The starting design is an antibody Fv, with heavy (HC) and light (LC) chains, set against a DUF6457 domain-containing protein from Actinomycetes.

Target: MSELDRWVAAASAELGVPREDVAVTTVLDMARDVAHSVVRPGAPVTAYLMGLAVGRGADLTEVAERVTAMALSWTPATEQA

Starting design: VH: QVQLKQSDAELVKPGASVKISCKASGYNFTVYLMHWVKQKPEQGLDWIGYIIPQYDNTKYNEKFKDKVTLTADKSSSTASMHLNSLTSEDSAVYFCKRGRPKNEYWGQGTTLTVSS VL: DILMTQSHKFMSTSVGDRVSITCKASQDVDYALAWYQQKPGRSPKVLIYSISKRKTGVPDRFTGSGSGTDFTLTISNVQSEDLTDYFCQQSEDIPITFGVGTKLELK

Predicted complex (target, then binder):
């Protein structure tokens, strides 16, 4: 078992979030796309934004796909010049 | 509930063009990437590319860039793959698929036969 | 392009056995490794994603392991319905690439 799995189990327990609700792979996939296509600090910020949206009732899978689609279509400022 | 229904098998002559369609239902078509994959008998799978219907954005595997054009019609929730200048090397089963392995769905496949 | 190599195109086994199918990537694919099963005439079916996470509904006799560039799909207690094709896929970088597959056959 990975250190990430151990950490998520511990952190989810501390925060009172069921471990099965923590969609690690979905978040990692989105974070990679944002980091590569937009900017690296965008990954943790966007993961937080997704958490807020889900907390307000959005479907996690759909939110992740919307963010991914947006990130993959993003034009970095250096290429807009 | 999520379903990807692909168009029927095609038998075509070399040099022709063909369109293979993939009609989606049971989810929000516009925000999910639609991927296309080619499978030749005994040669494995080749990723062709994807389209993002919401932004009409495409990305192609370089080996298919001049062969394939991907489109999406949001009003009918249908993704399409256009293949041009067909040769026997294009004979294969073509799949559309939505999403990443955790939450992916595949079409049933469309067999394309290019017969000289 | 990241090359995915499955060193054995065919592997022979018996019902009840334990078999391991290997996949090697030409460069680090991080966690973005999946295993698929495909029966003749059917669409591929994901068994394992993120190296070791079993897709819902996949029997626990299927396990994935490995890291970096070296990955293994292990089938314990092989069943007759498991005698089919298996291939790996990386999605760390585009183009997405697949192993050519390993056909599991009855010994």
């Amino acid at each position: 078992m990975s250190e990430l799995d151990r950490w998520v189990a511990a952190a989810s327990a501390e925060l009172g979030v069921p471990r099965e609700d923590v969609a690690v792979t979905t978040v990692l996939d989105m974070a990679r796309d944002v980091a590569h296509s937009v900017v690296r600090p965008g990954a943790p910020v966007t993961a937080y934004l997704m958490g807020l949206a889900v907390g307000r009732g959005a479907d996690l899978t759909e939110v992740a796909e919307r963010v991914t689609a947006m990130a993959l279509s993003w034009t970095p400022a250096t290429e807009q010049a | 509930q999520v379903q990807l229904k692909q168009s029927d098998a095609e038998l075509v002559k070399p040099g022709a063009s063909v369109k293979i369609s993939c009609k989606a239902s049971g989810y929000n078509f516009t925000v999910y990437l639609m991927h296309w994959v080619k499978q030749k008998p005994e040669q494995g799978l080749d990723w062709i590319g994807y389209i993002i219907p919401q932004y009409d954005n495409t990305k192609y595997n370089e080996k298919f860039k001049d062969k394939v054009t991907l489109t999406a019609d949001k009003s009918s929730s249908t993704a399409s793959m256009h293949l041009n200048s067909l040769t026997s090397e294009d004979s294969a089963v073509y799949f559309c698929k939505r999403g990443r392995p955790k939450n992916e769905y595949w079409g049933q496949g469309t067999t394309l036969t290019v017969s000289s | 392009d990241i090359l995915m190599t499955q060193s054995h195109k065919f592997m022979s086994t018996s019902v009840g056995d334990r078999v391991s199918i290997t996949c090697k990537a030409s460069q680090d694919v991080d966690y973005a490794l999946a295993w698929y099963q495909q029966k003749p005439g059917r669409s591929p079916k994901v068994l394992i994603y993120s190296i070791s996470k079993r897709k819902t509904g996949v029997p626990d006799r299927f396990t994935g392991s490995g890291s970096g560039t070296d990955f293994t799909l292990t089938i314990s207690n092989v069943q007759s319905e498991d005698l089919t094709d298996y291939f790996c896929q990386q999605s760390e970088d585009i183009p997405i690439t697949f192993g050519v597959g390993t056909k599991l056959e009855l010994k």

The Fv straddles two helical stretches of the target. HC CDR-H1 and CDR-H2 lie along target Glu62 to Ser73, while CDR-H3 and the LC meet target Thr25 to Asp33. Numbering is sequential along each chain.

All structures and outcomes here are computed, and none has been checked by experiment. Each trial modifies the current lead, initially the starting design, and only those that come out ahead are carried forward.

Trial 1 combines HC Val31 to Ser (CDR-H1), LC Ala32 to Leu (CDR-L1) and LC Glu92 to Asp (CDR-L3). Predicted affinity falls. Originally, Val31 rests against target Arg66, while Ala32 grazes target Arg32 and Glu92 forms a salt bridge with it. The variant has no reliable placement, so no single substitution can be blamed.

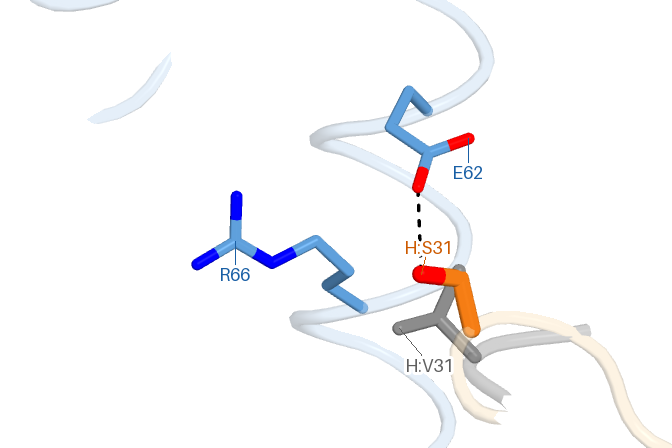
HC Val31 to Ser near target Glu62 and Arg66, with the old side chain gray, the new one orange and target residues blue. Here and below, any dashes link polar atoms that lie close in one sampled model; the text goes by what most predictions agree on, which may be fewer bonds.

Trial 2 changes LC Lys53 to Tyr in CDR-L2, and the prediction holds level. A salt bridge to target Asp5 becomes a hydrogen bond, and the ring lies against target Thr25. LC Ser50 trades its hydrogen bond to Thr25 for packing, and HC Arg100 loses its salt bridge to target Asp29. Gains and losses may cancel.

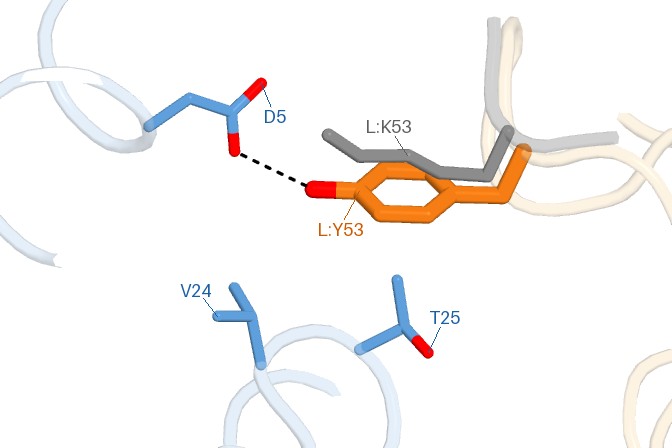
LC Lys53 to Tyr with target Asp5, Val24 and Thr25.

Trial 3 makes HC Tyr32 to Asn (CDR-H1), HC Ile52 to Asp (CDR-H2) and LC Ala32 to Gln, and comes out far behind in the prediction. Tyr32 normally leans on target Glu65, and Ile52 covers target Ala69 and Leu72. The variant's placement is uncertain, but a carboxylate plausibly suits that nonpolar patch poorly.

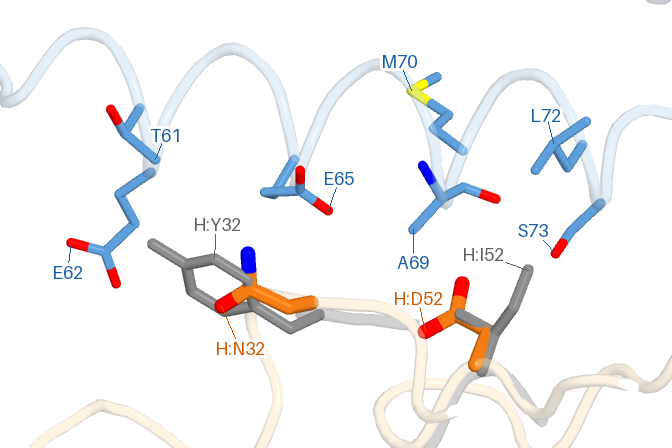
HC Ile52 to Asp and Tyr32 to Asn, overlaid on the earlier pose, with target Glu65, Ala69 and Leu72.

Trial 4 brings together HC Ile52 to Arg, HC Arg100 to His (CDR-H3) and LC Tyr31 to Phe (CDR-L1). Predicted affinity falls steeply. In the current lead, Arg100 pairs with target Asp29 and Asp33, and Tyr31 hydrogen bonds to Asp29 and the backbone of target Leu28 and Asp29. No trustworthy pose emerges, though histidine is mostly uncharged and phenylalanine lacks the hydroxyl, so either could contribute.

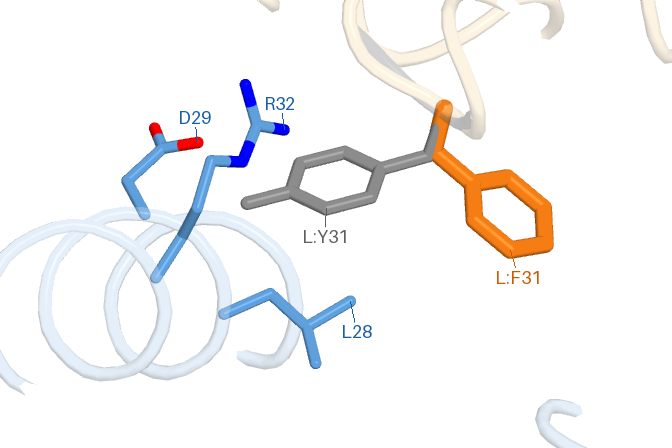
LC Tyr31 to Phe, overlaid on the earlier pose, with target Leu28, Asp29 and Arg32.

Trial 5 tries HC Val31 to Lys alone, and the variant lands far behind in the prediction. Valine's contact with target Arg66 gives way to an unsettled complex. This spot may need a compact, branched, nonpolar side chain, which neither lysine nor the earlier serine provides.

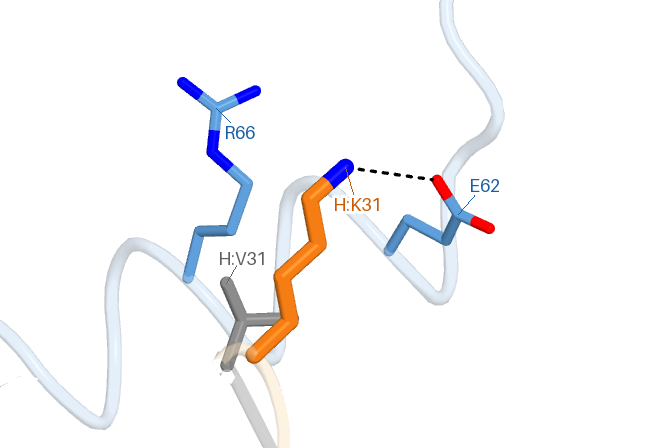
HC Val31 to Lys beside target Glu62 and Arg66.

In trial 6, HC Tyr55 to Phe in CDR-H2 leaves predicted affinity essentially unchanged. Either ring sits on target Ala69, Met70 and Ser73, suggesting that the hydroxyl adds little. Elsewhere, the HC Arg100 salt bridge to target Asp29 drops out.

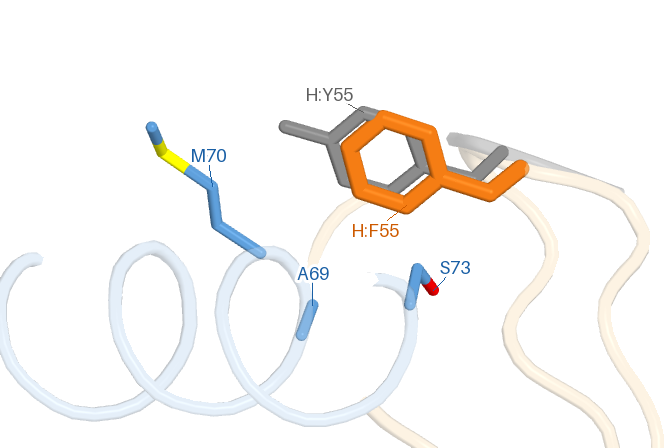
HC Tyr55 to Phe against target Ala69, Met70 and Ser73.

Trial 7 pairs HC Asn57 to Glu (CDR-H2) with LC Tyr31 to Thr, and predicted affinity falls sharply. Asn57 hydrogen bonds to target Ser73 and the Leu72 backbone in the current lead, but the variant cannot be placed reliably. Glutamate lacks the amide's hydrogen bond donor and threonine lacks tyrosine's reach, so both are suspects.

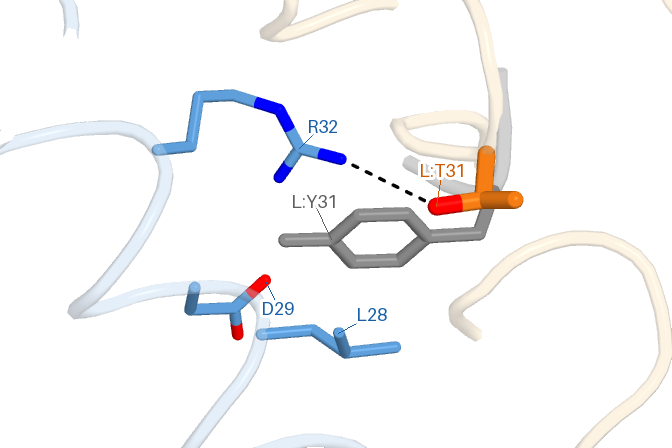
LC Tyr31 to Thr near target Leu28, Asp29 and Arg32.

With HC Ile52 to Tyr, HC Asn103 to Leu (CDR-H3) and LC Tyr31 to Ile, trial 8 comes out far behind in the prediction. Asn103 only brushes target Thr61, whereas the other original residues hold the Ala69 and Leu72 patch and the Leu28 and Asp29 site. Those losses seem likelier causes, though there is no dependable pose to inspect.

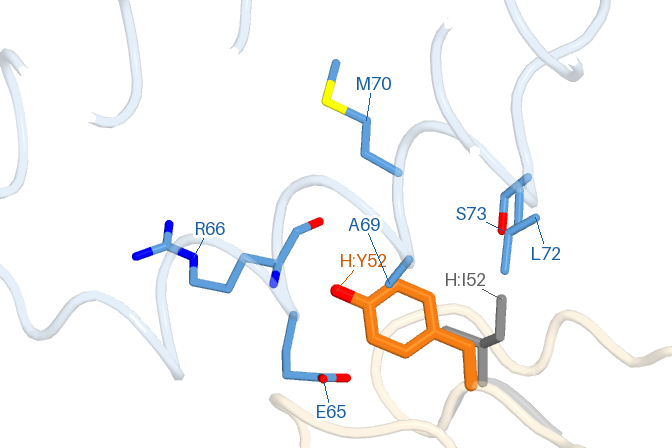
HC Ile52 to Tyr, overlaid on the earlier pose, with target Ala69, Met70 and Leu72.

Trial 9 takes HC Tyr50 to Asn (CDR-H2) and HC Arg100 to Asn. The fall in predicted affinity is large. Tyr50 has only a glancing contact with target Leu72, while Arg100 bridges target Asp29 and Asp33. The new arrangement is unresolved, but a short neutral amide cannot supply those salt bridges.

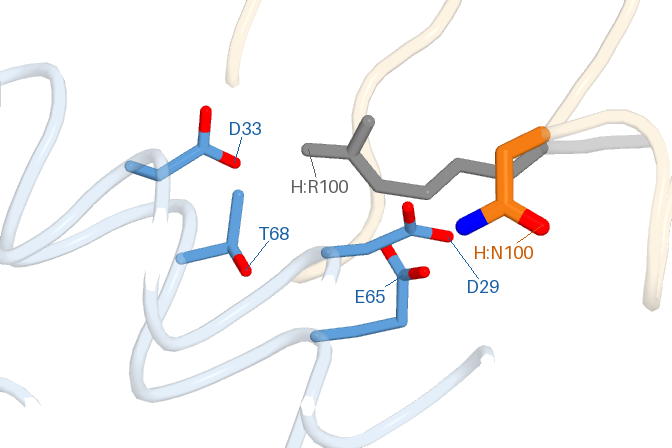
HC Arg100 to Asn, overlaid on the earlier pose, with target Asp29 and Asp33.

Trial 10 tests LC Tyr31 to Ile by itself, and it finishes far behind in the prediction. Tyrosine both packs against and hydrogen bonds to target Leu28 and Asp29, whereas isoleucine yields no credible pose. The site appears to need ring and hydroxyl together, which also fits the phenylalanine and threonine variants.

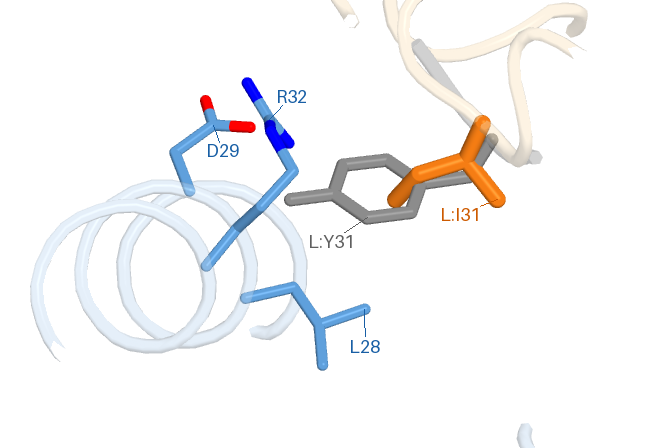
LC Tyr31 to Ile near target Leu28, Asp29 and Arg32.

Trial 11 couples HC Tyr32 to Trp with HC Lys102 to Pro (CDR-H3). Predicted affinity rises, and this becomes the current lead. The larger ring keeps target Glu65 and extends to Thr61. Like the lysine, Pro102 skims target Thr25 and Thr26, while LC Tyr31 loses its packing on target Asp29. Broader coverage or a stiffer loop could be responsible.

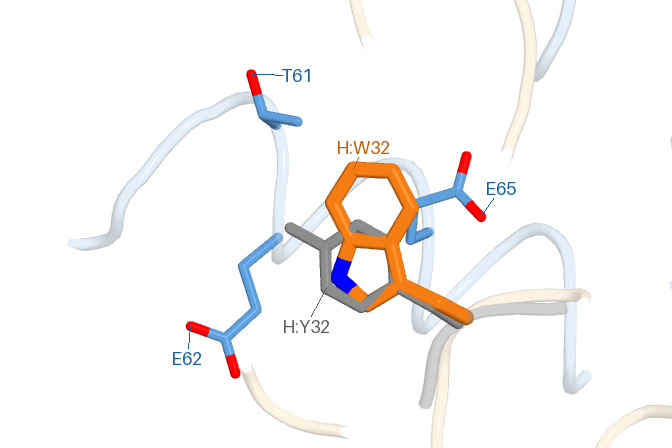
HC Tyr32 to Trp with target Thr61, Glu62 and Glu65.

Trial 12, LC Glu92 to Trp, makes no appreciable difference to predicted affinity. The salt bridge to target Arg32 is replaced by packing and a hydrogen bond from the binder's backbone. Aromatic rings often sit well against arginine, which may offset the lost charge pair.

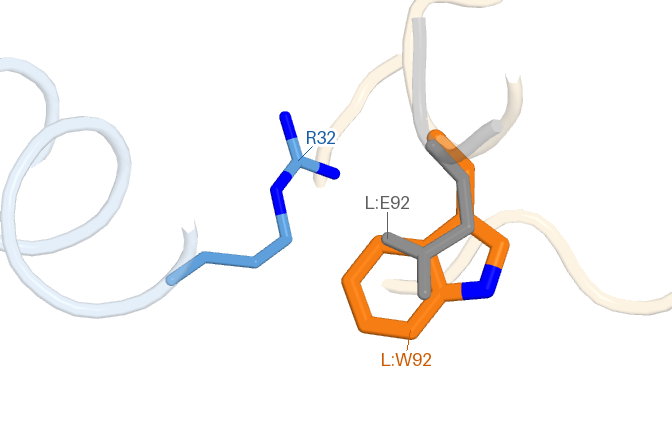
LC Glu92 to Trp beside target Arg32.

Trial 13 joins LC Lys53 to Tyr, LC Lys55 to Gln (CDR-L2) and LC Glu92 to Trp. It comes out ahead in the prediction, and all three enter the current lead. Lys53 pairs with target Asp5 but also sits near the positive Arg19. Tyr53 removes that like charge, hydrogen bonds to Asp5 and packs against it and Val24. Trp92 rests on target Arg32, and position 55 has no persistent contact either way. Since Tyr53 and Trp92 each made little difference alone, the source of the gain is unclear.

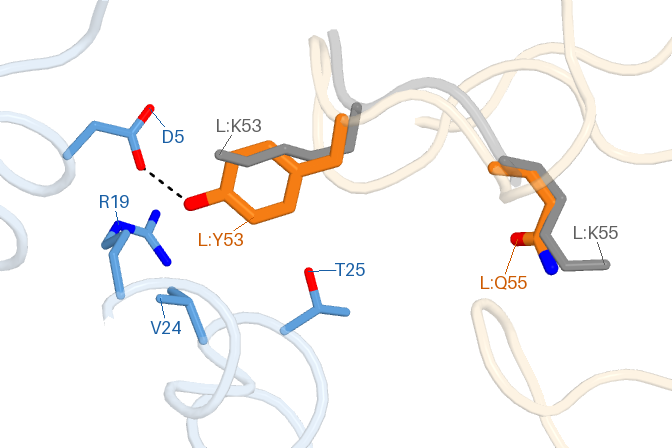
LC Lys53 to Tyr and Lys55 to Gln with target Asp5, Arg19, Val24 and Thr25.

Trial 14 introduces HC Arg100 to Asn and LC Tyr53 to Trp, and predicted affinity falls a long way. Arg100 lies near target Arg32, but relieving that like charge also sacrifices the Asp29 and Asp33 salt bridges. Tyr53's hydroxyl, by target Asp5, goes too. Without a firm pose, their shares remain unknown.

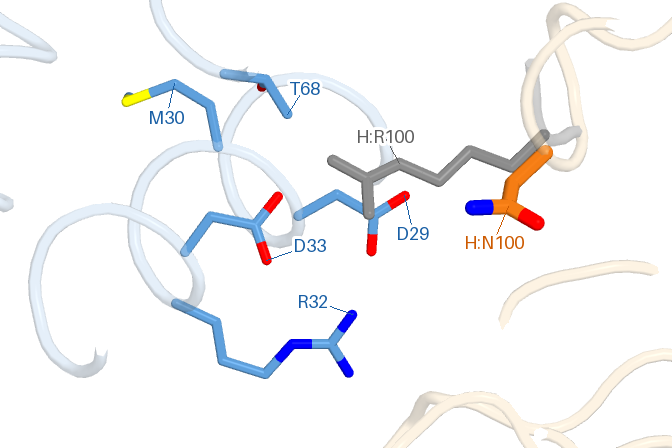
HC Arg100 to Asn, overlaid on the earlier pose, with target Asp29, Arg32 and Asp33.

Trial 15 changes HC Pro101 to Asn in CDR-H3, comes out ahead in the prediction and becomes the current lead. Both residues hardly reach target Thr25 and Asp29, and the gains appear elsewhere. HC Asn103 hydrogen bonds to target Thr26, the HC Leu33 backbone does so to target Glu65, and HC Tyr50 settles against target Leu72. Removing proline's constraint may let the HC seat more closely.

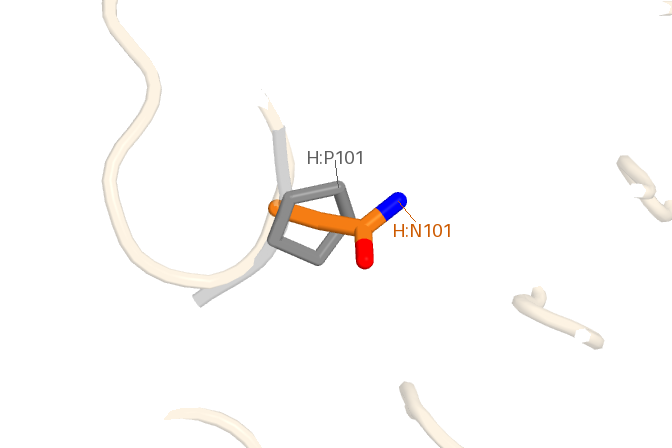
HC Pro101 to Asn, with no target residue close enough to be drawn.

Trial 16 combines HC Val31 to Pro with HC Arg100 to Asn. The result is far behind in the prediction. In the current lead, Val31 contacts target Glu65 and Arg66, and Arg100 adds a hydrogen bond to target Thr68 to its salt bridges. The variant finds no convincing placement, and either loss could account for it.

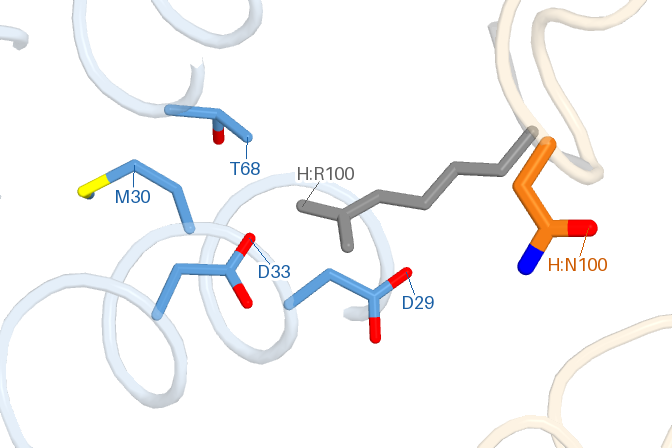
HC Arg100 to Asn, overlaid on the earlier pose, with target Asp29, Asp33 and Thr68.

In trial 17, LC Tyr31 to Met sends predicted affinity sharply down. Tyrosine nestles among target Met1, Leu28, Asp29 and Arg32 with its hydrogen bonds intact, whereas methionine only grazes Leu4 and Leu28. LC Tyr53 loses target Met1 and LC Trp92 loses its backbone bond to target Arg32. A new bond from HC Arg100 to the target Asp29 backbone apparently cannot make up for the missing ring and hydroxyl.

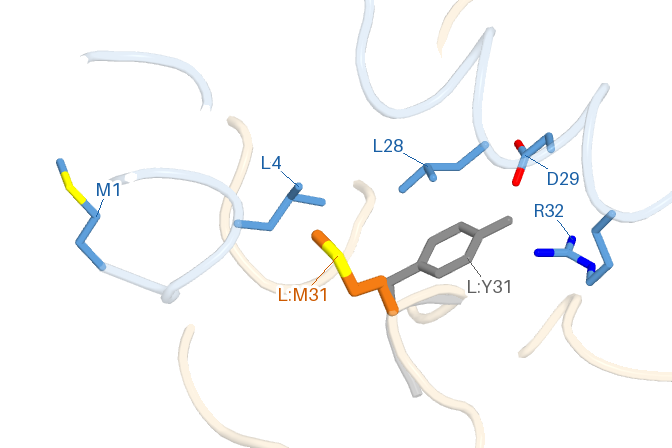
LC Tyr31 to Met with target Met1, Leu4, Leu28, Asp29 and Arg32.

The best design is that of trial 15, far ahead of the start in the prediction and with a confidently modelled interface. It carries HC Trp32, Asn101 and Pro102, and LC Tyr53, Gln55 and Trp92.

Final design: VH: QVQLKQSDAELVKPGASVKISCKASGYNFTVWLMHWVKQKPEQGLDWIGYIIPQYDNTKYNEKFKDKVTLTADKSSSTASMHLNSLTSEDSAVYFCKRGRNPNEYWGQGTTLTVSS VL: DILMTQSHKFMSTSVGDRVSITCKASQDVDYALAWYQQKPGRSPKVLIYSISYRQTGVPDRFTGSGSGTDFTLTISNVQSEDLTDYFCQQSWDIPITFGVGTKLELK

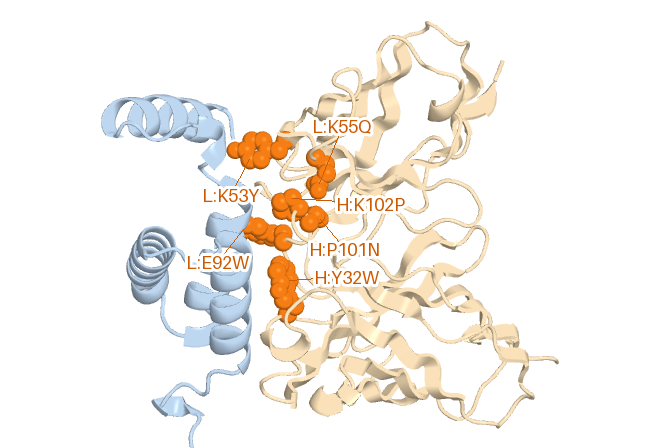
The final complex, with the target pale blue, the binder pale orange and side chains that differ from the start as orange spheres.

Against this target, the predictions favor tyrosine at LC 31, packing and hydrogen bonding at target Leu28 and Asp29, and a compact nonpolar side chain at HC 31 beside target Arg66. They also favor keeping HC Arg100 between target Asp29 and Asp33, HC Ile52 on target Ala69 and Leu72, and HC Asn57 at target Ser73, although these were only replaced in combinations.

Aromatic rings suit the surrounding sites: tyrosine or phenylalanine at HC 55 and, as parts of combined gains, tryptophan at HC 32 and LC 92 and tyrosine at LC 53. Asparagine is preferred over proline at HC 101. The predictions argue against losing the ring or hydroxyl at LC 31 and against lysine at HC 31, and more tentatively against removing the charge at HC 100 or placing charged or bulky residues at HC 52.